Interviewer: The starting design is a nanobody against an ATP-binding protein from Micrococcaceae.

The target sequence is: MKSDARCRIEVVVSDGRELNGLLDKAVDTLLATALERKKNGILVTRHDGSRYTVELSDEVPYGLTHERSI

The starting nanobody is: QVQLVESGGGLVQAGGSLRLSCAASGFTFSDYNMAWFRRAPGKEREFVAAITASGASTFYTDSVKGRFTISRDHAKNTVSLQMNSLRPEDTAVYYCAAEERRRYGLAVEAYEYWGQGTRVTVSA

In silico complex, binder last:
Amino acid sequence: MKSDARCRIEVVVSDGRELNGLLDKAVDTLLATALERKKNGILVTRHDGSRYTVELSDEVPYGLTHERSI
Amino acid sequence: QVQLVESGGGLVQAGGSLRLSCAASGFTFSDYNMAWFRRAPGKEREFVAAITASGASTFYTDSVKGRFTISRDHAKNTVSLQMNSLRPEDTAVYYCAAEERRRYGLAVEAYEYWGQGTRVTVSA
Repeated sequence: MKSDARCRIEVVVSDGRELNGLLDKAVDTLLATALERKKNGILVTRHDGSRYTVELSDEVPYGLTHERSI
Repeated sequence: QVQLVESGGGLVQAGGSLRLSCAASGFTFSDYNMAWFRRAPGKEREFVAAITASGASTFYTDSVKGRFTISRDHAKNTVSLQMNSLRPEDTAVYYCAAEERRRYGLAVEAYEYWGQGTRVTVSA
């Protein structure tokens, strides 16, 4: 996995009503890079009820987004 | 019984403009990201533009940036594609597509629902 600030964003949510908006912003940033590179999809990982990461991942085909929980 | 119905295709001269519209029904419109794809003769469908469920973010393939604008109207359950400065290479059948908001797709495989398409022909 390439560790680059433009390829991985952490989202910490204090108010659950904000979750969709914050995730949308994170994905928006990474979709721009995904469109440029055309190599990786997006992986959204829920670490707990308040902490998510959004990243470009070799595990996900370009043009797709997968969501998982740990 | 989800339906996506495109309209607004036609014949236009290079440099001209066209506005495509897609009427959506059968799902909660605000829960879906919307996109336009196109298929040129002899080619596979390719991503053109997308707009998120909230309407806050839009994405475009490089060849249409600055010329095409995607928008959505939650009151009318429609998504539109304003196409300006059209070129012959924009000639294609244009498809409206929908996916659940957390899918964030740019590829055909990400989209569950599709319209039948509307044909756009751009003459030199």

How does it sit?

Designer: Every structure and binding effect here is computed, with nothing measured. Numbering runs sequentially along each chain, without an antibody scheme.

The binder covers a helical face and a neighbouring loop and strand. Its framework Phe47 rests on target Leu35, while Ser57 and Phe59 of the CDR2 loop meet target Asp28. In CDR3, Arg101 and Arg102 pair with acidic side chains, Tyr104 spans helix and strand, and Leu106 and Ala107 form backbone hydrogen bonds with target Gly63. Each trial makes one substitution in the current lead, which is this design until something improves on it.

Interviewer: What happens in the first trial, with lysine in place of Ser57 on the binder?

Designer: It gives a predicted loss. Serine lies against target Asp28, so a positive charge might seem welcome, but the variant cannot be placed reliably. The long side chain may fit poorly there.

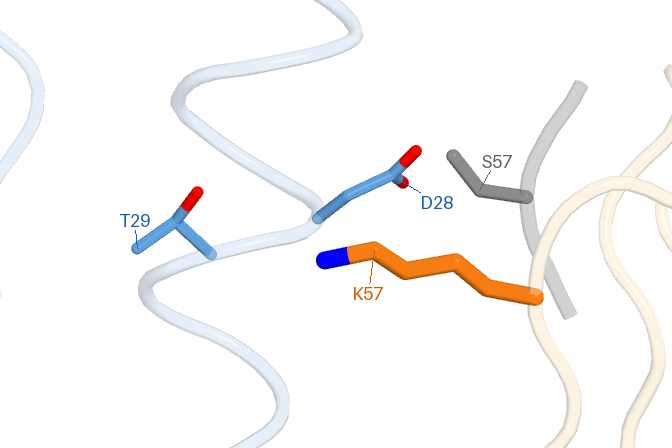
Lysine in place of Ser57, with the old side chain gray, the new one orange, and target Asp28 and Thr29 blue. Each close-up shows one of several predicted models, with close polar atoms joined by dashes; only those that persist from model to model count as bonds in the text.

Interviewer: And glycine in place of Ala107?

Designer: The modelled interface deteriorates. Alanine nestles against target Gly63, and their backbones share a hydrogen bond. Glycine removes the methyl group and may loosen the loop, though its contacts are uncertain.

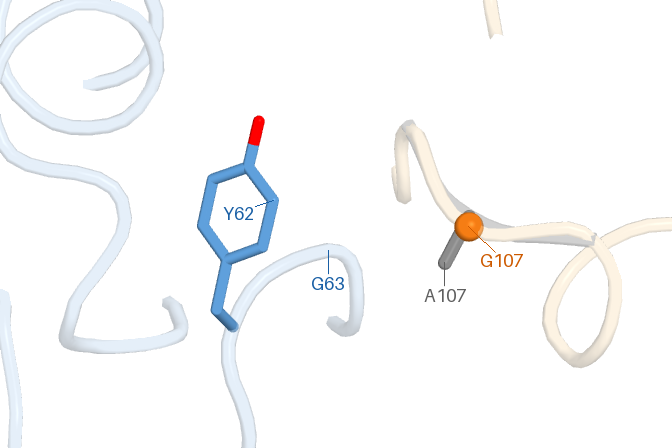
Glycine in place of Ala107, overlaid on the earlier pose, with target Tyr62 and Gly63.

Interviewer: What about lysine in place of Arg101?

Designer: That is predicted to destabilize the complex. Arginine forms a salt bridge with target Asp24. Lysine keeps the charge but yields no dependable arrangement, suggesting that arginine's reach or broad hydrogen-bonding tip matters.

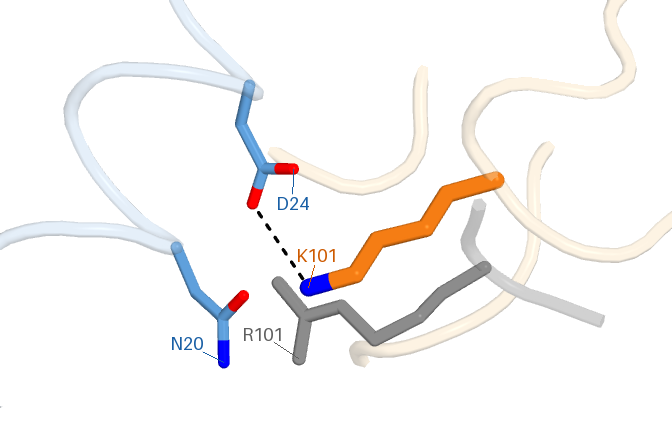
Lysine in place of Arg101, with target Asn20 and Asp24.

Interviewer: How does lysine in place of Phe59 fare?

Designer: The result is a predicted loss. The ring covers target Asp28, Leu31 and Leu35. Where lysine would settle is unclear, but a charged, flexible chain is probably a poor cover for those hydrophobic leucines.

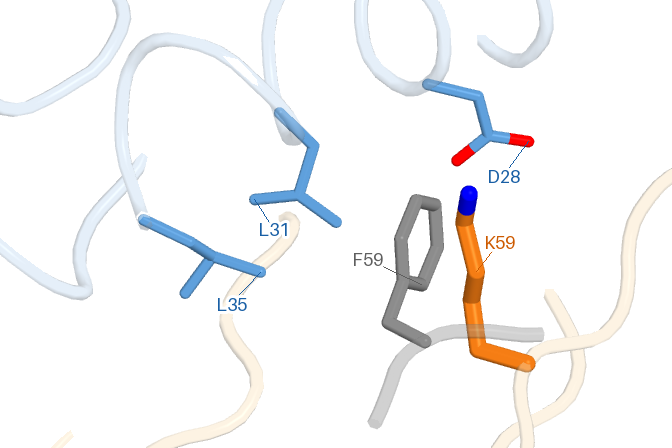
Lysine in place of Phe59, with target Asp28, Leu31 and Leu35.

Interviewer: What does glycine in place of Arg102 do?

Designer: It makes the modelled interface deteriorate. Arginine hydrogen-bonds to target Asn20, leans on Leu23 and forms a salt bridge with Glu67. The variant's placement is unresolved, but glycine has no side chain to supply those contacts.

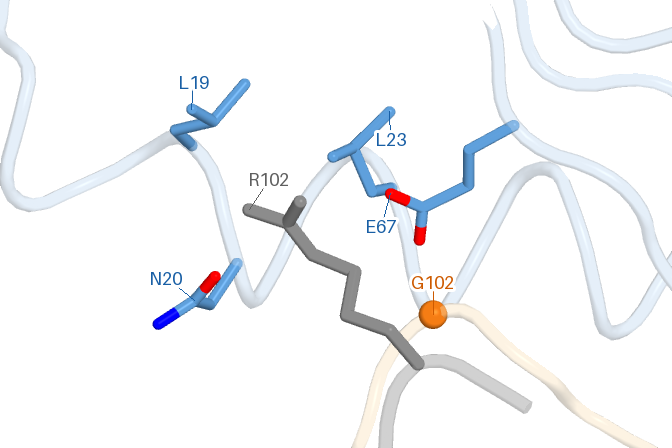
Glycine in place of Arg102, with target Leu19, Asn20, Leu23 and Glu67.

Interviewer: And histidine in place of Gly105, also in CDR3?

Designer: This substitution is predicted to destabilize the complex. Glycine only grazes target Gly63, and no trustworthy pose emerges for histidine. Its ring may crowd the loop, or the backbone may need glycine's freedom to bend.

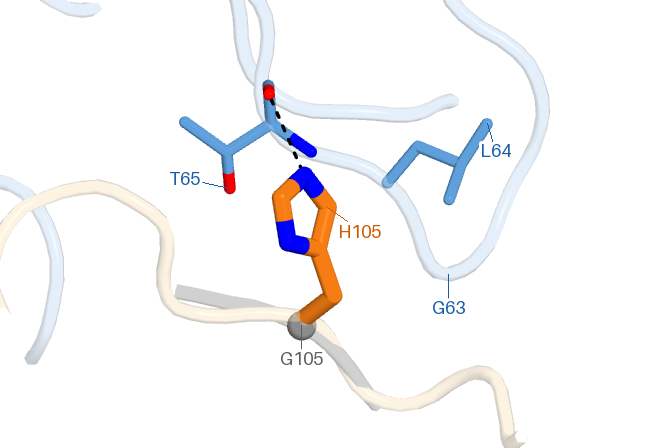
Histidine in place of Gly105, with target Gly63, Leu64 and Thr65.

Interviewer: What comes of asparagine in place of Arg102?

Designer: A predicted loss, with the new contacts undetermined. Asparagine can form hydrogen bonds, but it is short and neutral. Like glycine, it cannot replace the salt bridge to target Glu67, which may explain both results.

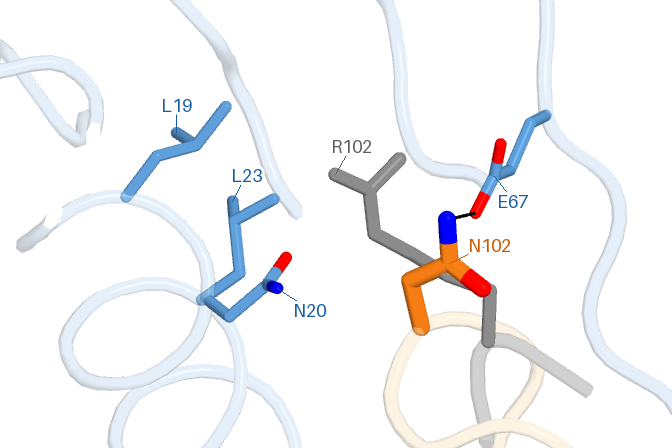
Asparagine in place of Arg102, with target Leu19, Asn20, Leu23 and Glu67.

Interviewer: How about valine in place of Ala107?

Designer: Here the modelled interface deteriorates. A bulkier hydrophobic side chain might disturb the close approach to target Gly63, but the variant's structure is too uncertain to establish a cause.

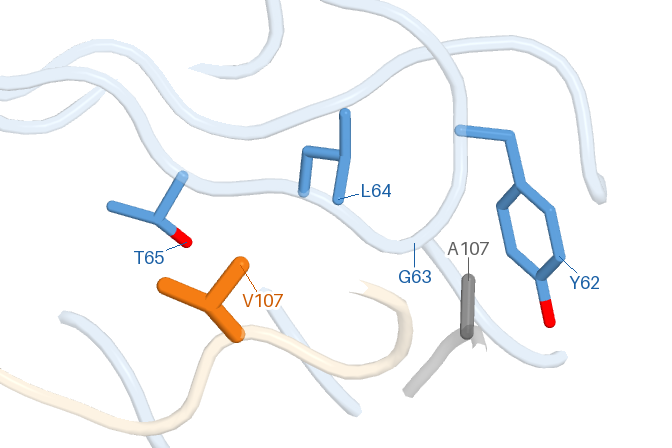
Valine in place of Ala107, overlaid on the earlier pose, with target Tyr62, Gly63, Leu64 and Thr65.

Interviewer: And alanine in place of Gly105?

Designer: That brings a predicted loss, without a reliable binding geometry. Since a methyl group and histidine's ring both fare worse, glycine's value probably lies in its smallness or flexibility, more than its faint contact with target Gly63.

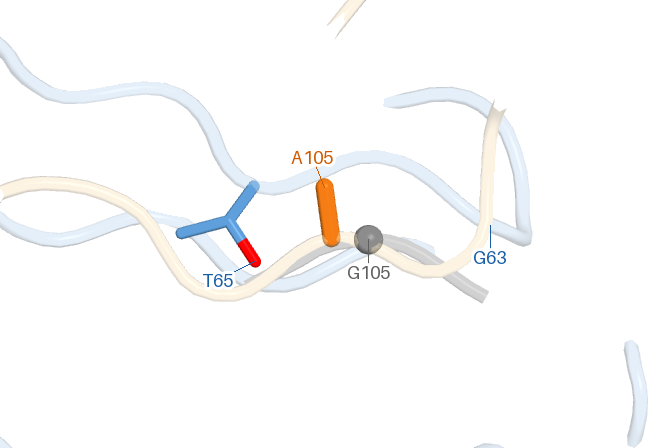
Alanine in place of Gly105, with target Gly63 and Thr65.

Interviewer: What follows from leucine in place of Arg101?

Designer: Leucine is predicted to destabilize the complex. Its position is uncertain, but a hydrocarbon side chain cannot reproduce the salt bridge, and it may leave target Asp24 short of a partner.

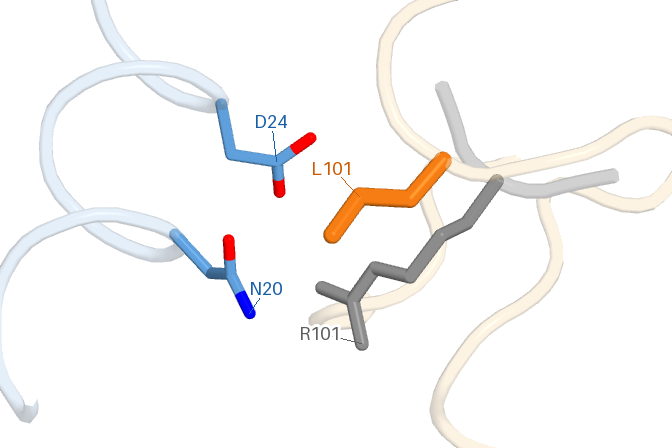
Leucine in place of Arg101, with target Asn20 and Asp24.

Interviewer: And glutamine in place of Arg101?

Designer: The modelled interface deteriorates, leaving no clear pose. Glutamine's polarity, leucine's bulk and lysine's charge all fall short, so target Asp24 seems to favor arginine's combination of charge and shape.

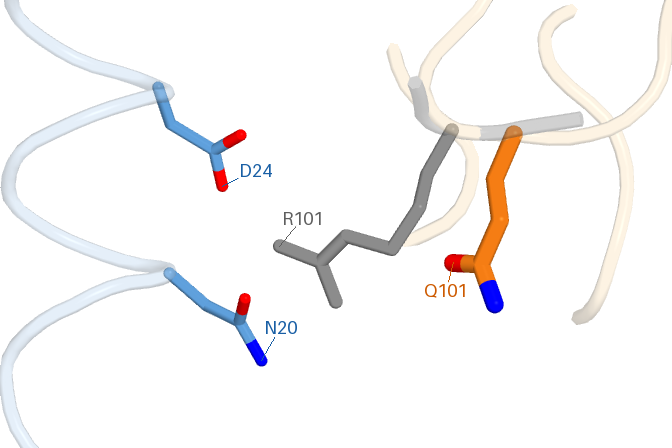
Glutamine in place of Arg101, with target Asn20 and Asp24.

Interviewer: What is the effect of leucine in place of Ser57?

Designer: It is a predicted loss, so the starting design remains the current lead. Serine sits against target Asp28, whereas leucine's contacts cannot be pinned down. With both lysine and leucine faring worse, this CDR2 position appears to suit a small polar side chain beside the acid.

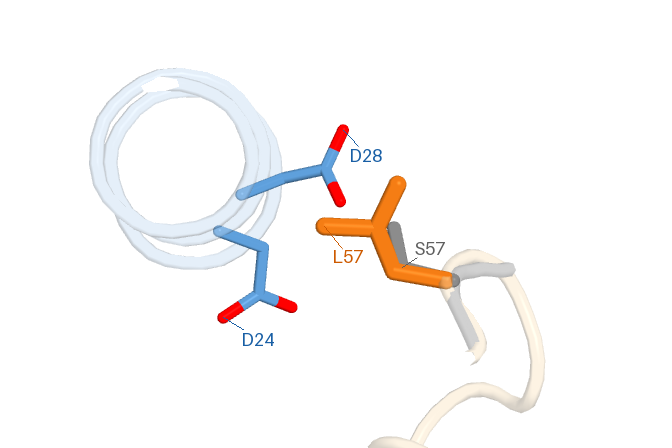
Leucine in place of Ser57, overlaid on the earlier pose, with target Asp24 and Asp28.

Interviewer: What about alanine in place of Val108?

Designer: It gives a predicted gain and replaces the starting design as the current lead. Neither residue touches the target consistently, but binder Glu109 now lies against target Leu64. The smaller side chain may help indirectly, by letting CDR3 settle differently.

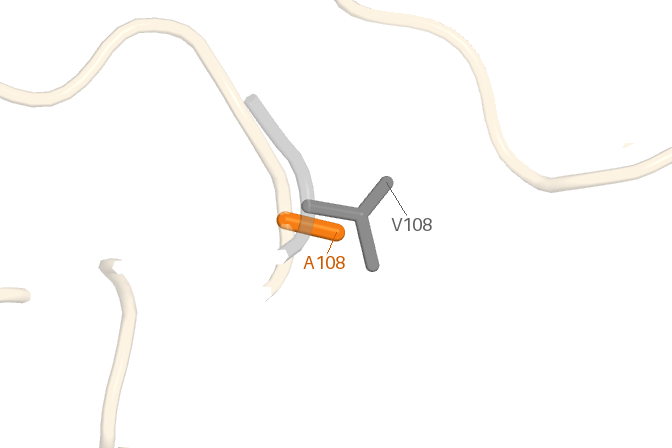
Alanine in place of Val108, with no target residue near enough to be drawn.

Interviewer: And arginine in place of Thr52, in CDR2?

Designer: The modelled interface improves greatly, and Arg52 joins Ala108 in the current lead. Threonine only brushes target Asp28, while arginine lies against it and forms a salt bridge. Binder Ser57 and Phe59 already touch that acid, but neither can balance its charge. Giving it a positive partner is the likely source of the benefit.

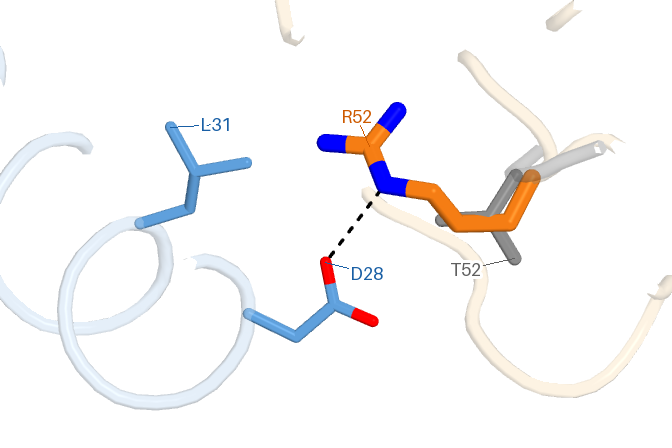
Arginine in place of Thr52, with target Asp28 and Leu31.

Interviewer: How does threonine in place of Ala107 fare?

Designer: Predicted binding is essentially unchanged, and the current lead keeps alanine. Threonine still touches target Gly63 and also reaches Tyr62. However, the backbone hydrogen bond with Gly63 disappears, as does the one between binder Tyr104 and target Thr65, so the extra packing may roughly offset the lost bonds. Valine has a similar shape, but its trial uses the starting design, so the difference could reflect either threonine's hydroxyl or the changed surroundings.

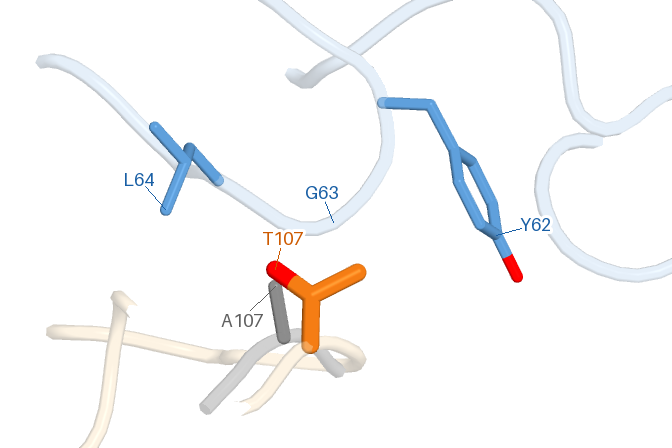
Threonine in place of Ala107, with target Tyr62, Gly63 and Leu64.

Interviewer: What does asparagine in place of Tyr104 do?

Designer: It is predicted to stabilize the complex and is carried into the current lead. Tyrosine hydrogen-bonds to target Asp24, including its backbone, and rests against Asp24, Val27 and Thr65. Asparagine gives up Asp24 but keeps the other two, along with the backbone hydrogen bond to Thr65.

Elsewhere, binder Arg52 gains contact with target Leu31 and binder Phe59 with target Ala32, while binder Arg102 loses its hydrogen bond to target Asn20. Removing the large ring may let CDR2 sit more snugly on the helix, outweighing the lost bonds.

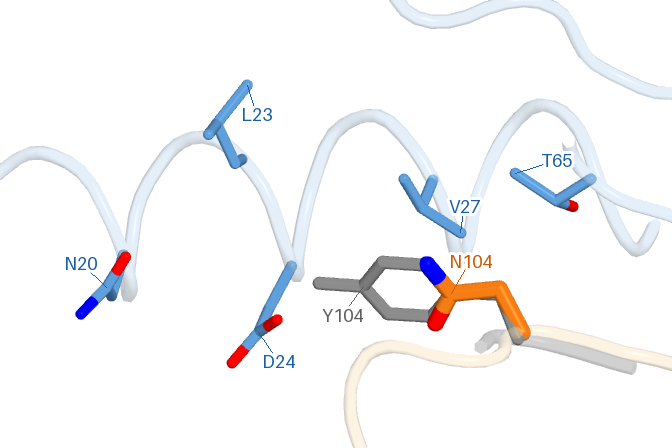
Asparagine in place of Tyr104, with target Asn20, Leu23, Asp24, Val27 and Thr65.

Interviewer: And glycine in place of Ala107, this time in the current lead?

Designer: The outcome is a predicted loss, so alanine stays. Glycine preserves the backbone hydrogen bond with target Gly63 but no longer fits closely against that residue, and binder Leu106 loses contact with target Tyr62. Glycine fares worse in both backgrounds, which suggests that alanine's methyl group supplies packing and helps steady its neighbour.

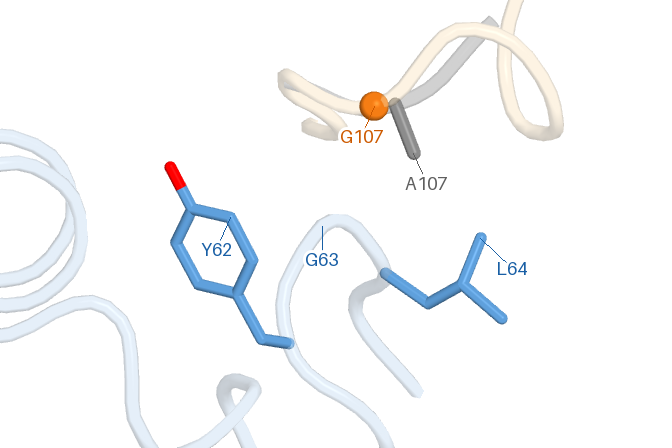
Glycine in place of Ala107, with target Tyr62, Gly63 and Leu64.

Interviewer: Which design comes out best overall?

Designer: The one with arginine in place of Thr52, asparagine in place of Tyr104 and alanine in place of Val108. It shows a large predicted gain over the start, and its interface is modelled with confidence.

Its sequence is: QVQLVESGGGLVQAGGSLRLSCAASGFTFSDYNMAWFRRAPGKEREFVAAIRASGASTFYTDSVKGRFTISRDHAKNTVSLQMNSLRPEDTAVYYCAAEERRRNGLAAEAYEYWGQGTRVTVSA

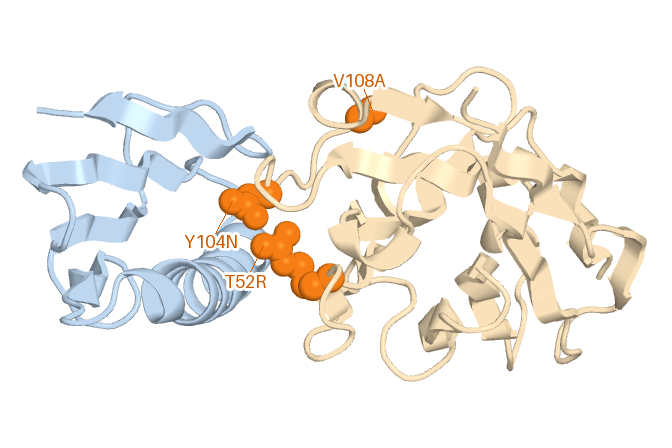
The whole final complex, with the target pale blue, the binder pale orange, and binder Arg52, Asn104 and Ala108 as orange spheres.

Interviewer: So what does this target want from a binder?

Designer: The predictions favor arginines facing its acids, with binder Arg52, Arg101 and Arg102 meeting target Asp28, Asp24 and Glu67 respectively. In the final model, the binder's small Ser57 also hydrogen-bonds to target Asp28, and framework Asp62 forms a salt bridge with target Lys38. The helix's Leu31 and Leu35 take hydrophobic cover, shared among binder Phe47, Phe59 and Leu106, although only Phe59 is varied in these trials.

Along the target's loop and strand, the predictions favor compact CDR3 side chains and backbone hydrogen bonds. Binder Asn104 bonds to target Thr65, and binder Leu106 and Ala107 to target Gly63, with glycine preferred at 105 and alanine at 108. Threonine is tolerated at 107.

They argue against replacing Arg101 or Arg102, even with lysine at 101, and against lysine at 59, bulky residues at 57, a side chain at 105, and glycine or valine at 107.